Substitutions in a minibinder against Acinetobacter SecB

The binder covers a face of β-strands and adjoining loops on the preprotein translocase subunit SecB from Acinetobacter. Methionine, isoleucine and two phenylalanines form a nonpolar patch there, bordered by charged and polar side chains. All structures and binding outcomes here are computed, not measured.

Target sequence: MSVKLLDHKVMRSLVIFNSDLMDFFSKVKTVEDLPLNHEIIQPTDSVDGIYFVHYQFKHEPKLLEDNDEVKELAVIDMFFRFEVIDEEEVEQKLNNCIPSICYPYMRSFLNTLFANSGVEPVYLPLWFYKDS

Starting binder, 82 residues: MTLEERLQEAYDFAYALAEFFYDRLPKDMDKDKALEEAKNMAYESVYATFIKPMEDIGNLKAAQLFREAFEEAFEAYKRSVQ

The predicted pose of the binder on its target:
Amino acid sequence: MSVKLLDHKVMRSLVIFNSDLMDFFSKVKTVEDLPLNHEIIQPTDSVDGIYFVHYQFKHEPKLLEDNDEVKELAVIDMFFRFEVIDEEEVEQKLNNCIPSICYPYMRSFLNTLFANSGVEPVYLPLWFYKDS
Amino acid sequence: MTLEERLQEAYDFAYALAEFFYDRLPKDMDKDKALEEAKNMAYESVYATFIKPMEDIGNLKAAQLFREAFEEAFEAYKRSVQ
């Protein structure tokens, strides 16, 4: 409501379908099991309420082997542009958007990718707000 | 993937981010300031993705090569829009 998604883009995606990746997904039960990261990025010279989020899925237990090779089994980099209408509590508002907006986009991308890739379908968990 | 292939990936990622951020800054912003803002924002993502992992394992040579790939990519983008 006070935050408006303006657009998003999948900047990079790489997925290698092997048994280690499929075993990983077979064990995912909650959103917290997923290797998701984010960074909030804002222009230093702009005061127009525009913020970016770099949202990343990255499944690579080993980044490097001894021979300087990097092995990435799955990586997806999504970028979101948000407008924050009321600039009070901006960090809290954007942090609420991560699970409520960014995760659904990532979930949809991954579910669709698996459904169309000739492997056993994977249905990632929904994220739910918790009453407190 | 070899280091050389990763460096090309970082270059391509940096170029795409430069375009993404520059295109989404206010159109009435001073062009030199907009390019500098786009550079700073693109660097945050390139750093997290390619440079920091090298620094974390102590491979400072690779980290420096990734920083150079970023600078080359951004300069190429800057020339493309001038």
């Amino acid at each position: 409501m006070s935050v408006k998604l303006l657009d998003h883009k999948v900047m990079r995606s790489l997925v290698i379908f092997n048994s280690d990746l499929m075993d990983f997904f077979s064990k995912v039960k909650t959103v917290e099991d997923l290797p998701l990261n984010h960074e909030i990025i804002q222009p230093t010279d702009s005061v127009d309420g525009i913020y970016f989020v770099h949202y990343q899925f990255k499944h690579e237990p080993k980044l490097l082997e001894d021979n300087d090779e990097v092995k990435e089994l799955a990586v997806i980099d999504m970028f979101f542009r948000f407008e924050v209408i009321d600039e009070e509590e901006v960090e809290q508002k954007l942090n609420n958007c991560i699970p409520s907006i960014c995760y659904p986009y990532m979930r949809s991308f991954l579910n669709t990718l698996f459904a169309n890739s000739g492997v056993e379908p994977v249905y990632l968990p929904l994220w739910f707000y918790k009453d407190s | 993937m070899t280091l050389e292939e990763r460096l090309q990936e970082a270059y391509d990622f940096a170029y795409a981010l430069a375009e993404f951020f520059y295109d989404r800054l206010p159109k009435d912003m001073d062009k030199d300031k907009a390019l500098e803002e786009a550079k700073n924002m693109a660097y945050e993502s390139v750093y997290a993705t390619f440079i920091k992992p090298m620094e974390d394992i102590g491979n400072l040579k690779a980290a420096q090569l990734f920083r150079e790939a970023f600078e080359e990519a951004f300069e190429a983008y800057k020339r493309s829009v001038q």

Each variant alters the template, meaning the best binder so far. Residues belong to the binder unless marked as the target's.

Variant 1. The substitutions are F to V at position 20 and L to V at position 25. F20, in helix 1, lies against target K9, M11, F52 and F79, while loop residue L25 grazes target P43. Should the binder carry both, its predicted affinity falls sharply. No reliable pose emerges, possibly because valine cannot fill the ring's space.

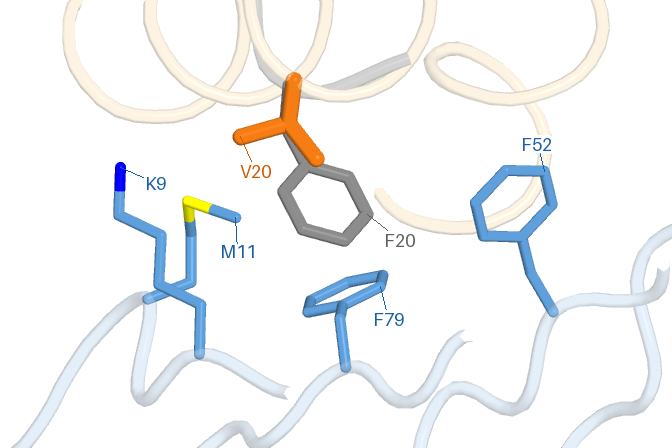
F to V at position 20, overlaid on the template's pose by target K9, M11, F52 and F79, with the old side chain gray, the new orange and target residues blue. Each close-up shows one of several predicted models, with close polar atoms joined by dashes; a bond that most other predictions lack is treated as absent in the text.

Variant 2. Helix 2 takes E to K at position 44 and I to E at position 57. E44 touches target I41 near target E39, and I57 touches target L64. Predicted affinity increases relative to the template. K44 only brushes the target and E57 has no lasting contact. Relief of repulsion from target E39 may explain the gain, though neither substitution is tested alone. Both carry forward.

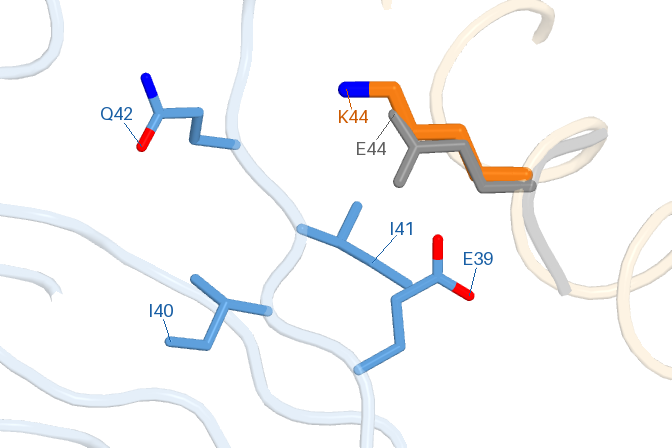
E to K at position 44, beside target E39, I41 and Q42.

Variant 3. Helix 2 takes E to Y at position 37 and T to H at position 49. E37 rests on target P43 and hydrogen-bonds to target T44, while T49 skims the strands. With these in place, modelled binding falls steeply. Y37 reaches target V47 and H49 meets target H54, but the bonds to target T44 vanish. The added packing seems a poor exchange for them.

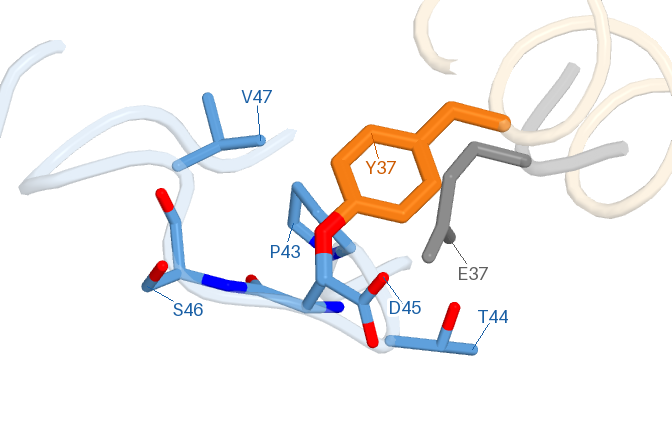
E to Y at position 37, beside target P43, T44 and V47.

Variant 4. F to I at position 13 accompanies M to F at position 41. F13, in helix 1, covers target M11, R12, D77 and F79; M41, in helix 2, covers target I41, Q42, P43 and F52. Computed binding is much weaker than for the template. F41 keeps the methionine's partners, whereas I13 retains only target R12, which suggests the lost ring at position 13 is the larger cost.

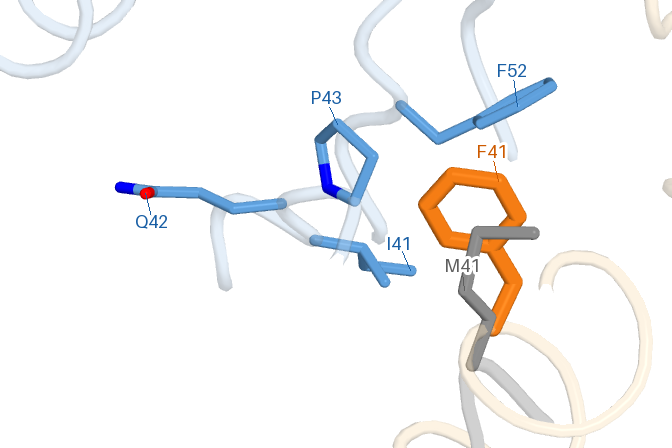
M to F at position 41, beside target I41, Q42, P43 and F52.

Variant 5. The substitutions are F to E at position 21 and L to F at position 25. F21, in helix 1, sits on target I41, F52 and F79, and L25 grazes target P43. The expected affinity trails the template's by far. The binder cannot be placed with confidence; burying a carboxylate in the nonpolar patch is a plausible cause.

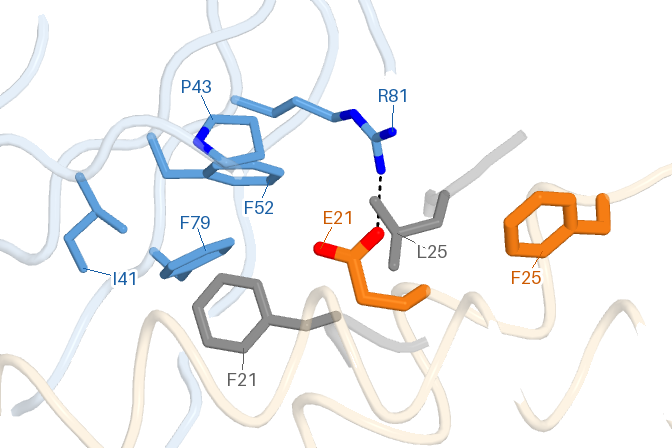
F to E at position 21 and L to F at position 25, with target I41, P43, F52 and F79.

Variant 6. T to K at position 2 joins F to V at position 13. T2, in the opening loop, brushes target E69, and F13 spans target M11, R12, D77 and F79. This sequence is predicted to bind far more loosely. K2 has no stable partner and V13 scarcely reaches target R12. A new salt bridge from K44 to target E39 apparently cannot offset the lost aromatic packing.

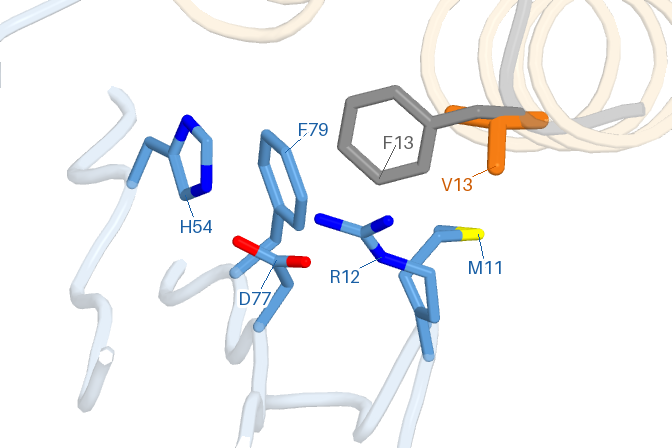
F to V at position 13, with target M11, R12, D77 and F79.

Variant 7. Helix 2 takes K to E at position 33 and E to D at position 37. K33 forms a salt bridge with target D45, and E37 grips target P43 and T44 near that same acid. Should the binder carry both, its predicted affinity rises. E33 hydrogen-bonds to target S46, and D37 keeps the packing and the bond to the target T44 backbone. The shorter acid may hold this loop with less repulsion from target D45. Both enter the template.

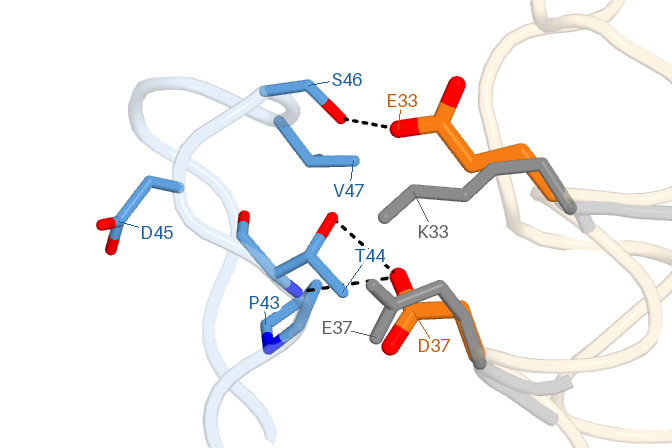
E to D at position 37 and K to E at position 33, along target P43 to V47.

Variant 8. This combines F to W at position 13, R to N at position 24 and L to W at position 25. F13 lies over target M11 and F79, R24 in helix 1 pairs with target D7, and L25 now rests on target P43. Computed affinity decreases greatly against the template. No dependable pose shows why, though two bulky tryptophans could crowd the interface.

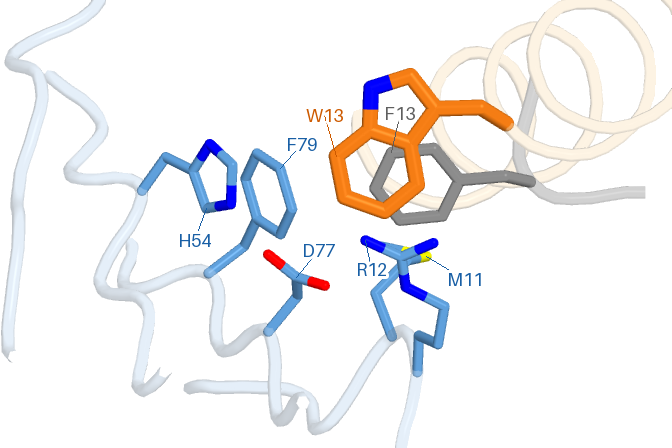
F to W at position 13, with target M11, R12, D77 and F79.

Variant 9. Helix 2 takes M to L at position 41 and S to V at position 45. M41 contacts target I41, P43 and F52, and S45 hydrogen-bonds to target H54. With these in place, modelled binding drops sharply. L41 misses target F52, and V45 touches only target F79. Methionine's reach, serine's hydroxyl or both probably matter.

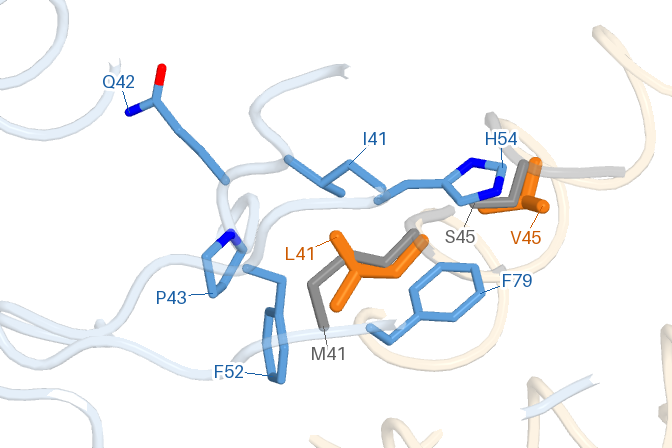
M to L at position 41 and S to V at position 45, with target I41, F52, H54 and F79.

Variant 10. D to I at position 37 accompanies K to R at position 44. D37 bonds to the target T44 backbone, and K44 leans on target I41. Predicted binding is weaker than for the template. R44 gains a salt bridge to target E39, while I37 keeps its packing but cannot make the hydrogen bond. E33 also releases target S46, so a looser hold on that loop is the likely cost.

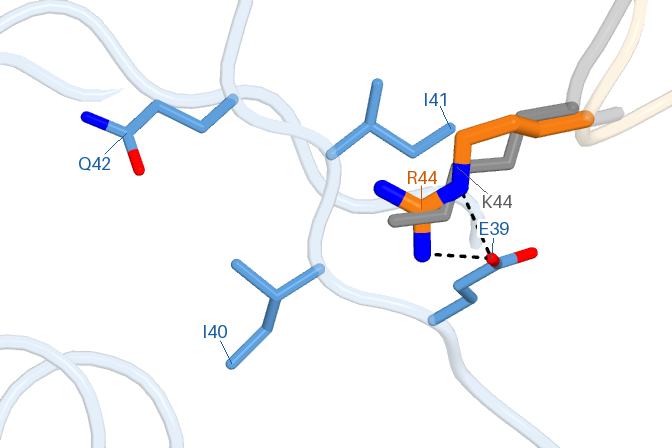
K to R at position 44, beside target E39 and I41.

Variant 11. Helix 1 takes A to N at position 16 and A to T at position 18, and helix 3 takes F to L at position 66. Only A16 has a steady partner, target M11. The expected affinity exceeds the template's. N16 merely grazes target M11, T18 and L66 make no lasting contact, and M1 gains a backbone hydrogen bond with target V70. These contacts do not clearly explain the gain. All three carry forward.

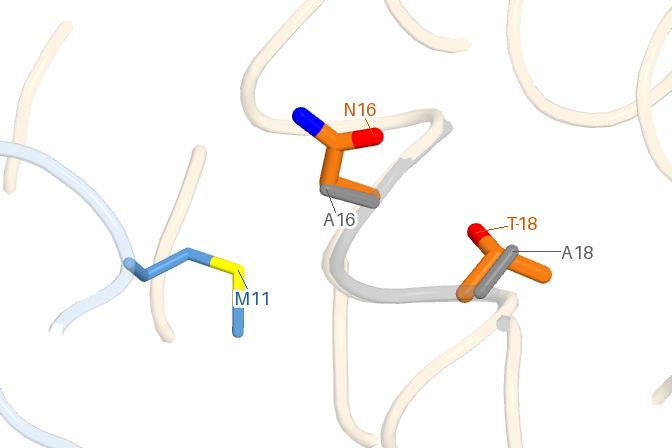
A to N at position 16 and A to T at position 18, with target M11.

Variant 12. Helix 1 takes E to W at position 9 and F to H at position 13. E9 forms a salt bridge with target R12, and F13 covers target M11, R12, D77 and F79. This sequence is predicted to bind much more loosely. W9 lies against target R12 without charge pairing, and H13 hardly reaches target M11. Histidine is probably too small and polar to replace phenylalanine.

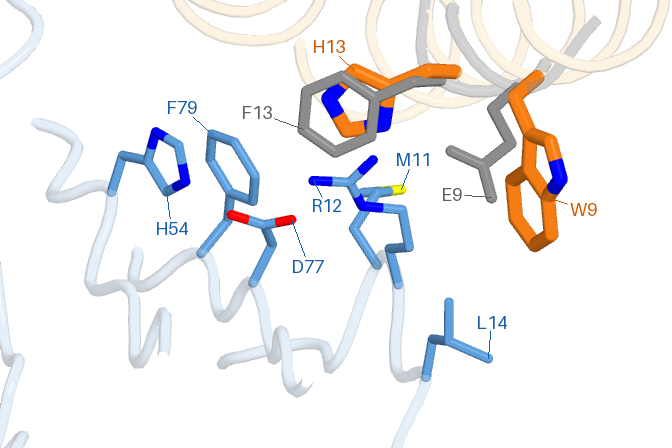
F to H at position 13 and E to W at position 9, with target M11, R12 and F79.

Variant 13. This combines R to N at position 24, S to Q at position 45 and F to Q at position 50. R24 pairs with target D7, S45 bonds to target H54, and F50, in helix 2, touches target R12. Should the binder carry all three, its predicted affinity falls steeply. Without a trustworthy pose, the loss cannot be traced to any one contact.

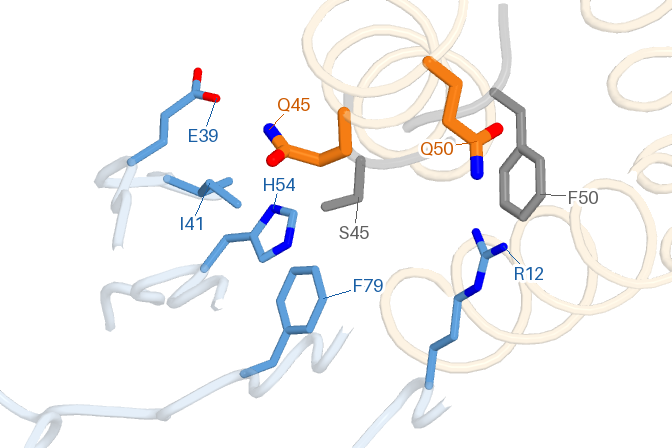
S to Q at position 45 and F to Q at position 50, with target R12, H54 and F79.

Variant 14. The substitutions are R to N at position 24, L to V at position 25 and K to T at position 44. R24 contacts target D7, F52 and R81, L25 meets target P43, and K44 skims target E39, I41 and Q42. Computed affinity decreases relative to the template. T44 touches target I41, but N24 keeps only target F52 and V25 loses contact. Shorter side chains at 24 and 25 apparently lack the reach.

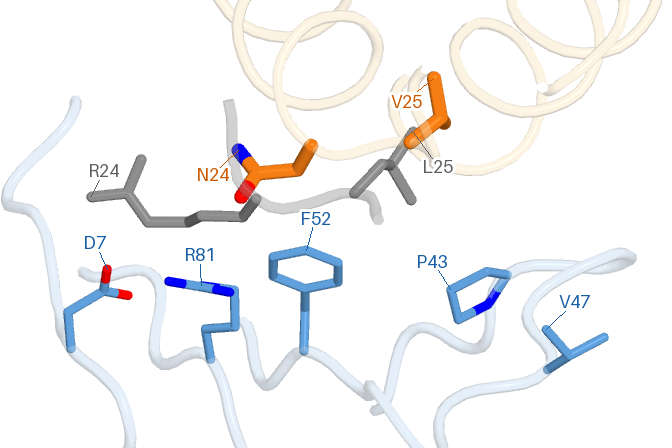
R to N at position 24 and L to V at position 25, with target D7, P43, F52 and R81.

Variant 15. L to M at position 17 joins M to I at position 41. L17, in helix 1, rests on target M11 and F79, and M41 on target I41, P43 and F52. With both in place, modelled binding falls sharply. The pose is uncertain, but as both replacements are nonpolar, shape probably matters alongside hydrophobicity.

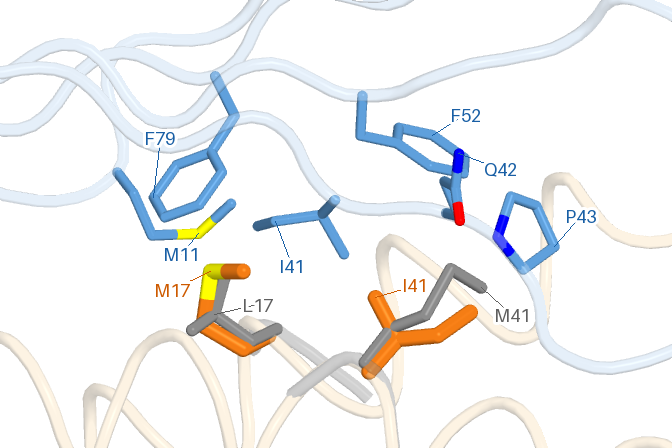
M to I at position 41 and L to M at position 17, with target M11, I41, F52 and F79.

Variant 16. E to W at position 9 accompanies L to F at position 17. E9 pairs with target R12, and L17 touches target M11 and F79. Predicted binding is far weaker than for the template. F17 adds target H54 and W9 lies on target R12, but the salt bridges from positions 9 and 6 disappear. The larger side chains may unseat helix 1.

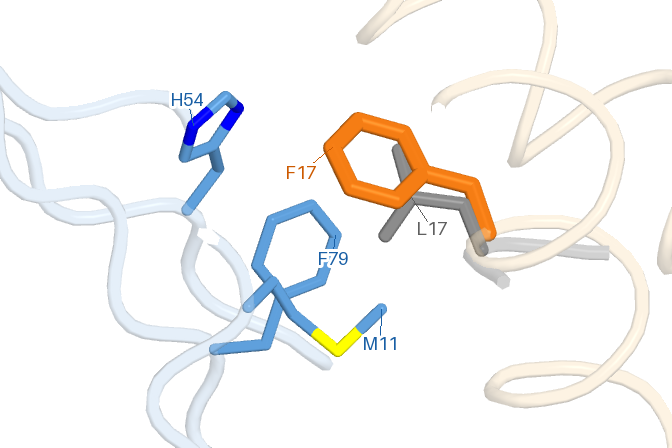
L to F at position 17, with target M11, H54 and F79.

Variant 17. The substitutions are M to I at position 1 and R to K at position 6. M1 bonds to target V70 through its backbone, and R6, in helix 1, pairs with target E72 near target R12 and K58. The expected affinity about equals the template's. Neither new residue holds a steady contact, suggesting this edge contributes little overall. The template stays unchanged.

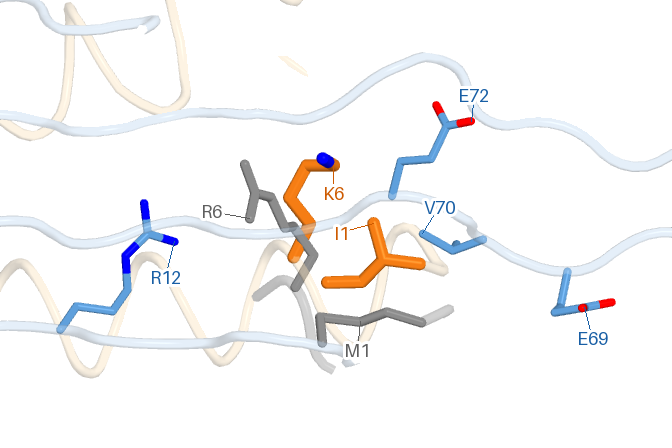
M to I at position 1 and R to K at position 6, with target R12, V70 and E72.

Variant 18. E to L at position 9 joins R to Q at position 24. The old residues form salt bridges with target R12 and D7, respectively. This sequence is predicted to bind more loosely. L9 just brushes target R12 and L14, and Q24 keeps only target F52. Losing one or both charge pairs probably accounts for the decline.

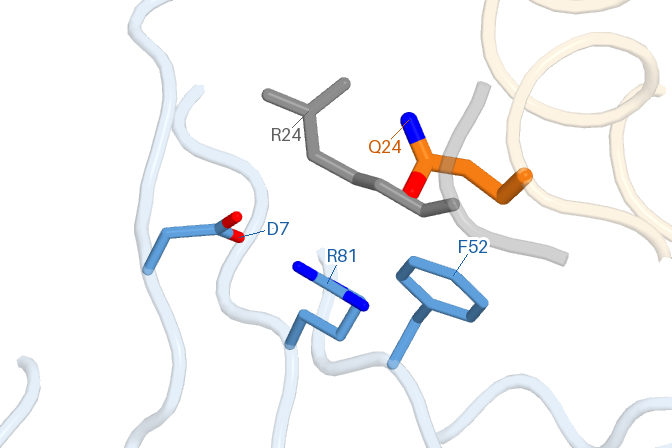
R to Q at position 24, with target D7, F52 and R81.

Variant 19. This combines N to G at position 16, D to E at position 37 and T to S at position 49. N16 grazes target M11, D37 bonds to target T44, and T49 skims the strands. Should the binder carry all three, its predicted affinity falls. E37 and S49 add hydrogen bonds to target T44 and Q56, yet F13 loses target M11. Glycine may loosen helix 1, though its effect is not isolated.

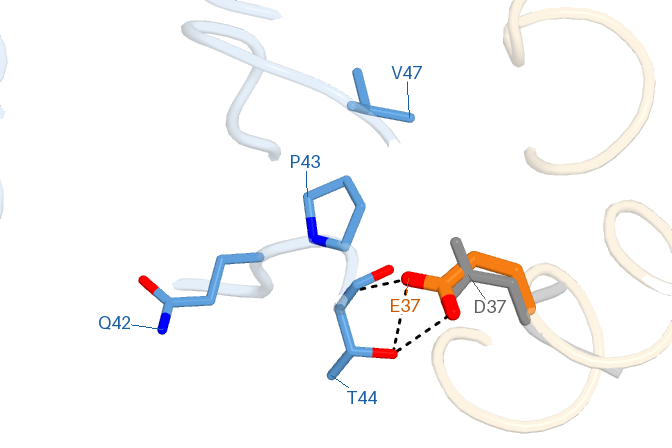
D to E at position 37, beside target P43, T44 and V47.

The best design is variant 11, which also carries the substitutions of variants 2 and 7. Its interface is modelled with confidence, and it is predicted to bind far better than the starting binder.

Final sequence: MTLEERLQEAYDFAYNLTEFFYDRLPKDMDKDEALEDAKNMAYKSVYATFIKPMEDEGNLKAAQLLREAFEEAFEAYKRSVQ

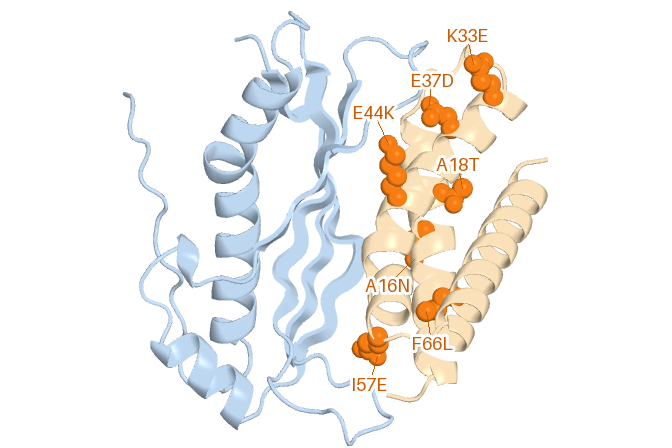
The final complex, with the target pale blue, the binder pale orange and side chains that differ from the start as orange spheres.

The predictions favor a closely fitted nonpolar core over target M11, I41, F52 and F79: phenylalanine at binder positions 13, 20 and 21, leucine at 17 and methionine at 41. Around it, they favor E9 and R24 pairing with target R12 and D7, L25 on target P43, and a small hydroxyl at 45 for target H54. Helix 2 does best with E33 and D37 hydrogen-bonding to the target loop at S46 and T44, and with lysine at 44 near target E39.

Positions 1 and 6 appear tolerant. The changes to avoid are resizing or reshaping the core side chains, placing charge among them, and trading the flanking polar bonds for bulk. Because every variant combines substitutions, each single-position preference remains an inference.